# Side-chain replacements in a minibinder against LoaP

The target was the antiterminator LoaP from Eubacteriales.

Target sequence: MTINYFVFFVQTGKEQMACDFLNKMMNDINTVAFIPKIEVIYKKSKNTHKELKPMFAGYVIVRTLMDAESFITEAIMTTKYIKWFINLLGKQEPDCMALNEQESNFILSLCNKDYIVEQSLGLIKGDQIIINSGPLKGRESRIKRIDRHKRRALIELQFMGQIRNVYVSLEILSKSREGFPINNITALEC

Starting binder sequence: MRERAERRERILRLIFQALFEWFEKQLDKMSDSERSELFDVVARIYRGLKRMLREVRRARRRAR

Predicted structure:
Amino acid sequence: MTINYFVFFVQTGKEQMACDFLNKMMNDINTVAFIPKIEVIYKKSKNTHKELKPMFAGYVIVRTLMDAESFITEAIMTTKYIKWFINLLGKQEPDCMALNEQESNFILSLCNKDYIVEQSLGLIKGDQIIINSGPLKGRESRIKRIDRHKRRALIELQFMGQIRNVYVSLEILSKSREGFPINNITALEC
Amino acid sequence: MRERAERRERILRLIFQALFEWFEKQLDKMSDSERSELFDVVARIYRGLKRMLREVRRARRRAR
């Protein structure tokens, strides 16, 4: 049996409802719908709070053990009369998968078991970024840009054959004046 | 016999359409807890309709 990944494009704002619907209607066929989400931590006025936002707005990912033809048939029957399901992506590919194994493995490696990309914690030493904990640990080379004011890092990944830029949460715990001056090279302004 | 099975399949597909069109209209009217209960009920109905459709399709294959 082969694990297949499909992607539904849905009306923006309906991602969670679509995900819940798919898990309820297709749950007896070894199929799981999920939405990779990122923690977003921001400070407004005197408050700091966390939100969860979809990593890919408008998309719901489905992992299934069904063969591709059977899944597509079931998925179309289930969703075609519900207007917030806009499209099933990957059905015209030769292998009928929207995500290849490399793409899905990388995305899932960033996620916890609830499909959330949690905040990473790191520090800057000279010109180097060192990640102490979180999804970016061991993946420092994937960081293209850091925005310390907004507590986020820009990473690139592939999603459905296209390069996508995604912000994930990163807190820089330390810039040391005491032993190593940290200049503005790593501080980026919006 | 073949025409009867074909008619039953067509009727079942119309019922699928009606079920999901009705379902979509209800979601805007419901709280989160009501929505969860609706999903459970609709999922049970859908599973029954799928079983019936499989039986009809098997009958059509045998009639050929």

All structures and binding effects were computed rather than measured, and may be mistaken.

## Mutant 1

The predicted effect of F20V+E24Q on binding was unfavorable. In the binder's first helix, F20 had rested against target F21, T78 and I82, and E24 against target K83 and W84. The mutant could not be placed reliably, perhaps because valine was too short to fill the aromatic ring's place.

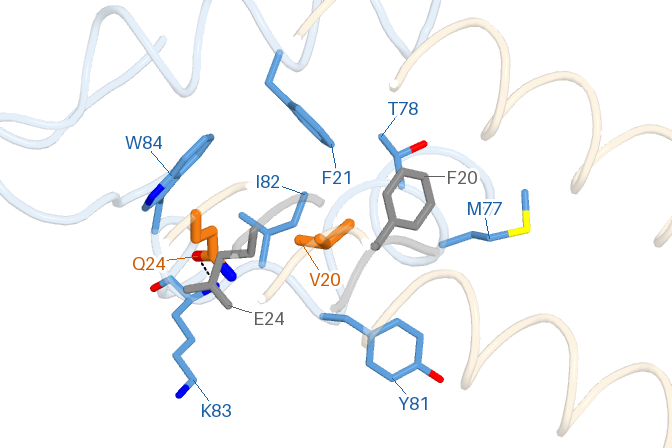
F20V+E24Q near target F21, T78, I82, K83 and W84, with old side chains gray, new ones orange and target residues blue. Dashes in these pictures mark polar contacts in a single prediction; the text follows the consensus of the predictions, so the two can differ.

## Mutant 2

E24Y+F39W+K50M left the design a weaker binder in the prediction. The binder shifted: Y24 met target I82, while W39, in the second helix, kept target F21 and exchanged D20 and K24 for M25. Uncharged M50 could not retain the salt bridge to target E74. Binder R54 formed one instead, but binder F20 and F23 both lost target I82.

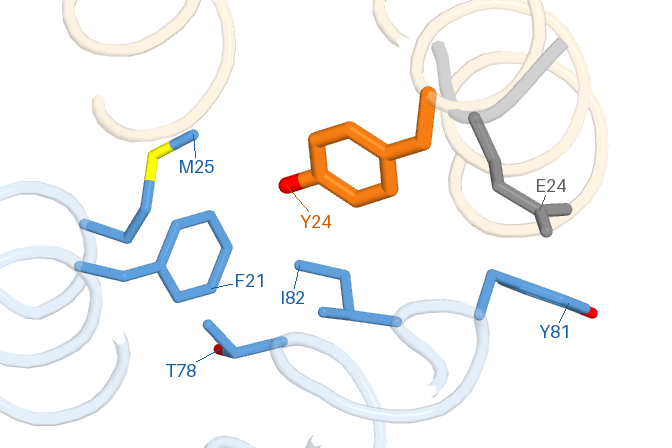
E24Y near target F21, Y81 and I82, with the old binder superimposed on the new pose.

## Mutant 3

Predicted binding after F16Y+E24L+A43V was much weaker. Binder F16 had touched target M77, E24 the target's K83–W84 loop segment, and A43 target K24 and M25. No dependable pose emerged. Branched valine may have crowded the space that alanine occupied, although no replacement was tested alone.

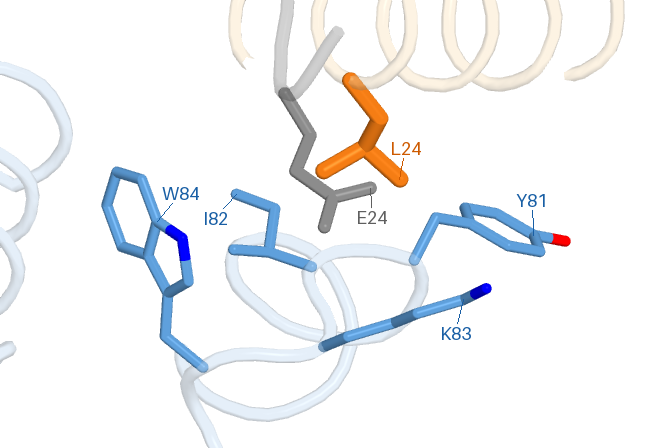
E24L beside target Y81, I82, K83 and W84.

## Mutant 4

Against the target, Q17H+R47V made for a worse predicted binder. Histidine lay against target Y81, as glutamine had. In the second helix, valine made no lasting contact where arginine had only grazed target N27. These small differences did not explain the decline.

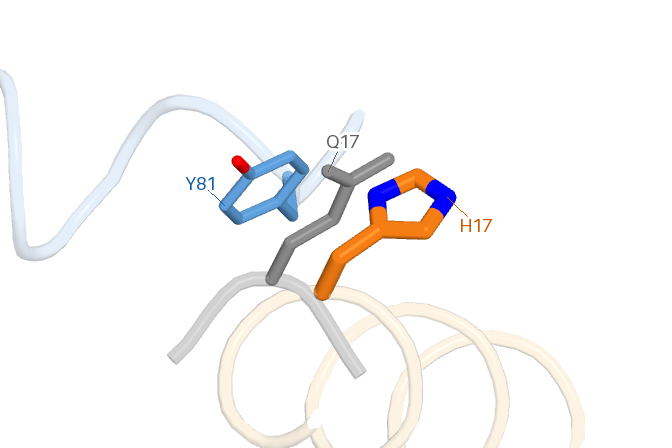
Q17H beside target Y81.

## Mutant 5

The computed effect of F16E+F20S+R35F was strongly unfavorable, and the binding position became uncertain. Binder R35 had touched target M17. The two original phenylalanines had covered target M77, F21, T78 and I82, a largely nonpolar surface that glutamate and serine probably suited poorly.

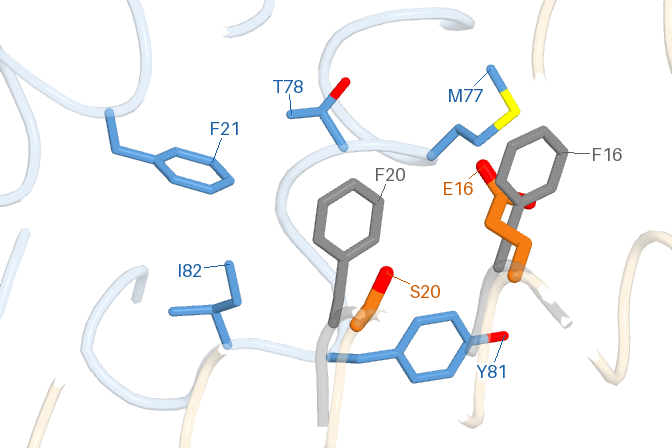
F16E+F20S near target F21, M77, T78 and I82, with the mutant superimposed on the earlier pose.

## Mutant 6

E21H+A43S+Y46R left the design a much weaker predicted binder, without a reliable pose. Binder E21 had merely brushed target Y81, and serine added polarity beside target K24 and M25. Losing Y46 plausibly mattered more: it had packed against target M25, M77 and T78 and hydrogen-bonded to E74 and T78, roles that flexible, charged arginine might struggle to combine.

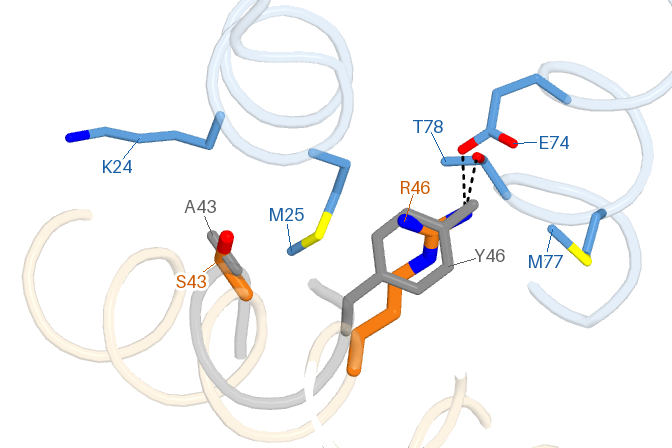
A43S+Y46R near target K24, M25, E74, M77 and T78.

## Mutant 7

Binding after E24L+F39Y+D40L was predicted to be much weaker, and again no trustworthy pose was found. Besides altering the contact with the target loop, the mutant added a hydroxyl to the ring facing target D20, F21 and K24. It also removed binder D40's salt bridge to target K24, a possible cause of the loss.

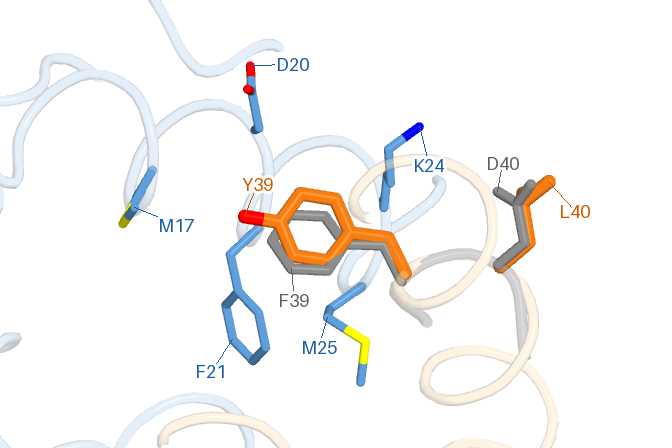
F39Y+D40L near target D20, F21 and K24.

## Mutant 8

Against the target, Q17K+E24L made for a far better predicted binder, which became the parent sequence. K17 kept the contact with target Y81. L24 packed against target I82 and W84, where glutamate had met K83 and W84, and binder K50 gained a hydrogen bond to the backbone of target M25.

Leucine plausibly suited those hydrophobic loop residues, though the credit belonged to the pair. Its presence in mutants 3 and 7 suggested that their other replacements had done the harm, or that it needed K17.

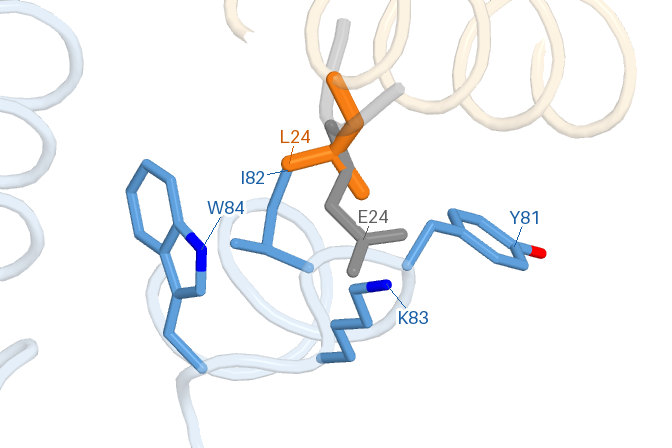
E24L beside target Y81, I82, K83 and W84.

## Mutant 9

The modelled effect of L24T+Y46L was strongly unfavorable. Smaller, more polar threonine kept target I82 but lost W84. L46 touched target F21 and M25 but, lacking a hydroxyl, gave up the hydrogen bond to T78. Binder V42 and A43 also lost target M25, suggesting looser packing along the second helix.

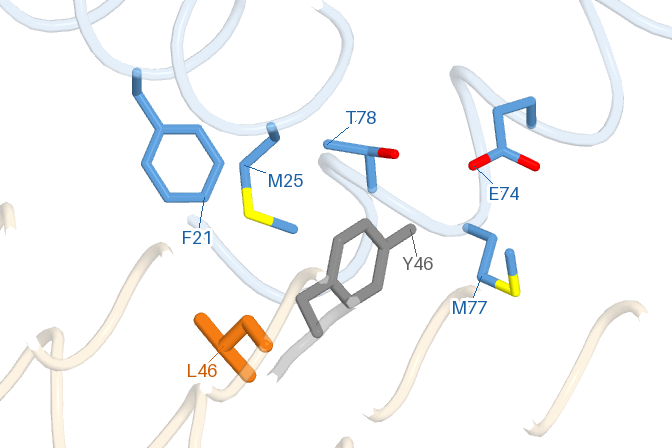
Y46L near target F21, M25 and T78.

## Mutant 10

R13M+A43L+R47K left the design a weaker binder by prediction. M13 reached target M77 and Y81, L43 retained target K24 and M25, and K47 turned a packing contact with target D28 into a salt bridge. However, binder K50 lost target M77 and its hydrogen bond to the M25 backbone. The bulkier leucine may have disturbed the helix's seating.

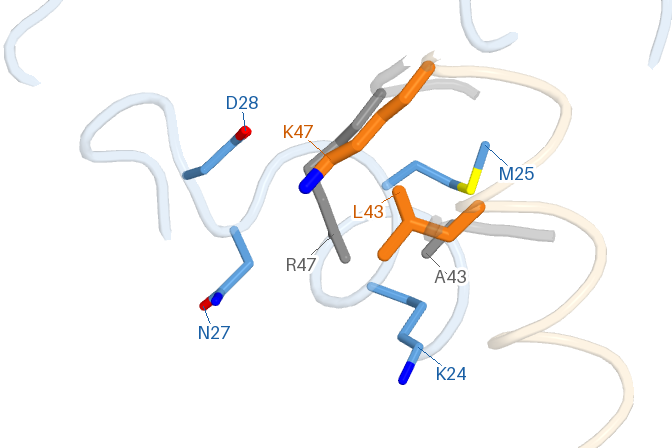
A43L+R47K near target K24, M25 and D28.

## Mutant 11

Computed binding after D40R+V42F was much weaker. Arginine placed a positive charge near target K24 and made no stable contact, ending the salt bridge. F42 added target F21 to valine's contact with M25, but binder F20 lost F21 and binder L24 lost target W84. The new ring may have displaced existing packing.

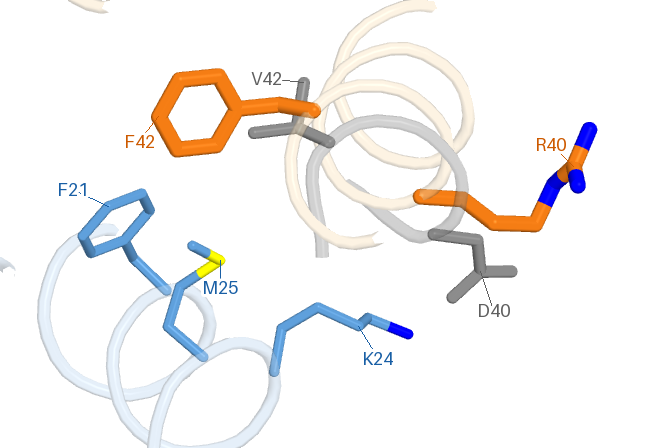
D40R+V42F near target F21, K24 and M25.

## Mutant 12

Against the target, R35M+L53G made for a far worse predicted binder. Methionine packed against target M17, which arginine had only skimmed. Glycine, however, abandoned leucine's contact with target M77 and may have destabilized the second helix. Binder F16, K17 and F20 also lost target M77, Y81 and F21, respectively.

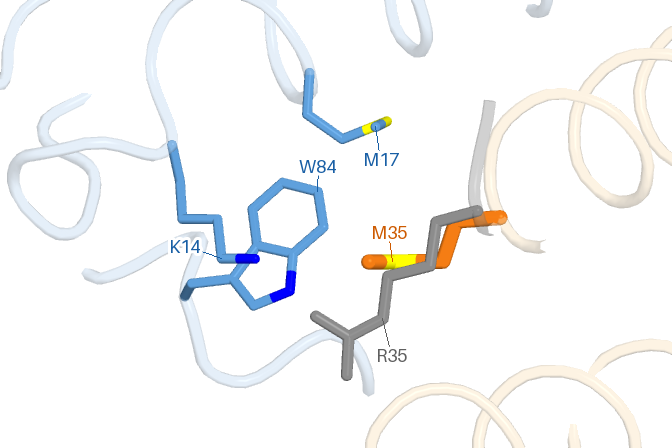
R35M near target K14, M17 and W84, with the old binder superimposed on the new pose.

## Mutant 13

The predicted effect of R13D+S36D was favorable, and this mutant became the parent sequence. Arginine had scarcely reached target Y81, whereas D13 packed against it, hydrogen-bonded to it and formed a salt bridge with target K80. Neither serine nor aspartate at binder position 36 made a persistent contact. Charge complementarity at position 13 was therefore the likelier explanation, though it was not isolated.

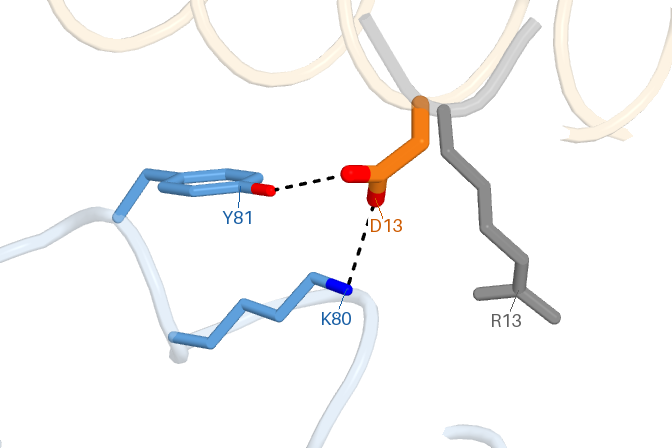
R13D beside target K80 and Y81.

## Mutant 14

L27F+F39Y left the design about equally good in predicted binding, so the parent sequence was kept. F27 touched target M17 and W84, just as leucine had. Y39 retained target D20, F21 and K24 and traded M17 for M25. Tyrosine thus seemed tolerable here, which cast more suspicion on D40L in mutant 7.

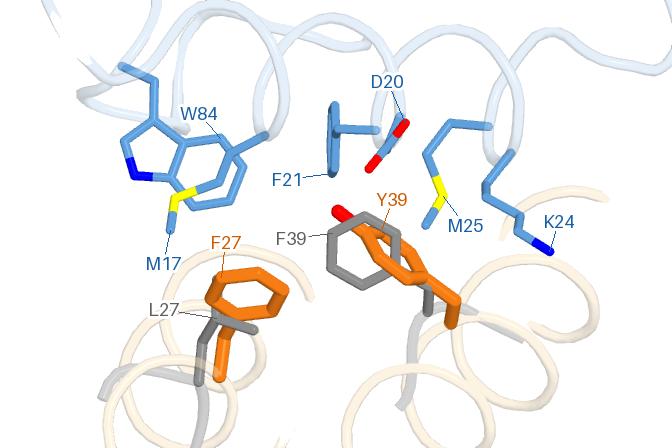
L27F+F39Y near target M17, D20, F21, K24, M25 and W84.

## Mutant 15

Predicted binding after F16I+F23M+R35V was stronger, and the replacements were retained. Each new side chain made less contact. I16 lost target M77 and only grazed Y81, M23 kept target F21 but lost I82 and W84, and V35 hardly reached target M17. Meanwhile, binder F20 exchanged target Y81 for T78, F39 gained target W84, and D40 added packing against target K24. Smaller neighbors may have let these residues settle, but the contacts gave no clear explanation.

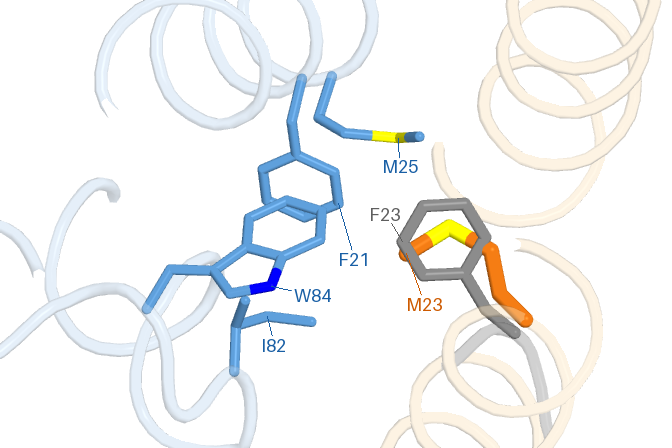
F23M near target F21, M25, I82 and W84.

## What the predictions favored

Mutant 15 was the best design, with a confidently modelled interface and far stronger predicted binding than the start. It carried R13D+F16I+Q17K+F23M+E24L+R35V+S36D.

Final binder sequence: MRERAERRERILDLIIKALFEWMLKQLDKMSDSEVDELFDVVARIYRGLKRMLREVRRARRRAR

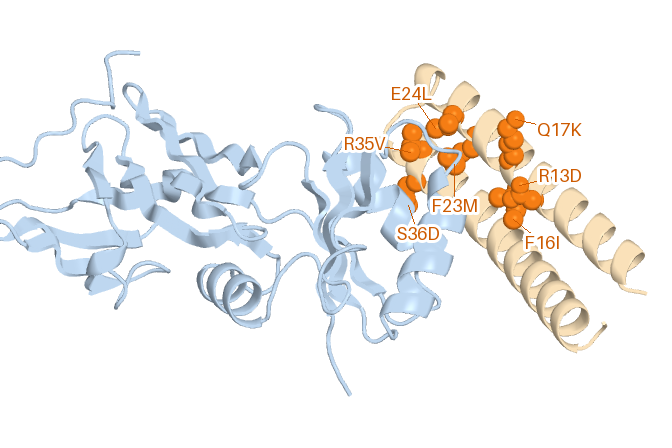
The final complex, with the target pale blue, the binder pale orange and side chains differing from the start as orange spheres.

The predictions favored a hydrophobic center, although replacements were always tested in groups. On the binder, this meant aromatic rings at positions 20 and 39 against target F21, leucine at 24 against target I82 and W84, and tyrosine at 46 hydrogen-bonding to target T78. Compact V42 and A43 sat against target M25, and L53 against target M77. Positions 16 and 23 accepted nonaromatic hydrophobic side chains.

Around that center, the predictions favored complementary charges. Binder D13 paired with target K80, and D40 with target K24, joined by D36 in the final model. Binder K50 paired with target D28 and E74, and R54 with E74, while K17 lay against target Y81.

The changes to avoid were those found in weaker predicted binders: shrinking F20, replacing Y46, enlarging positions 42 or 43, removing the acid at 40, and placing glycine at 53.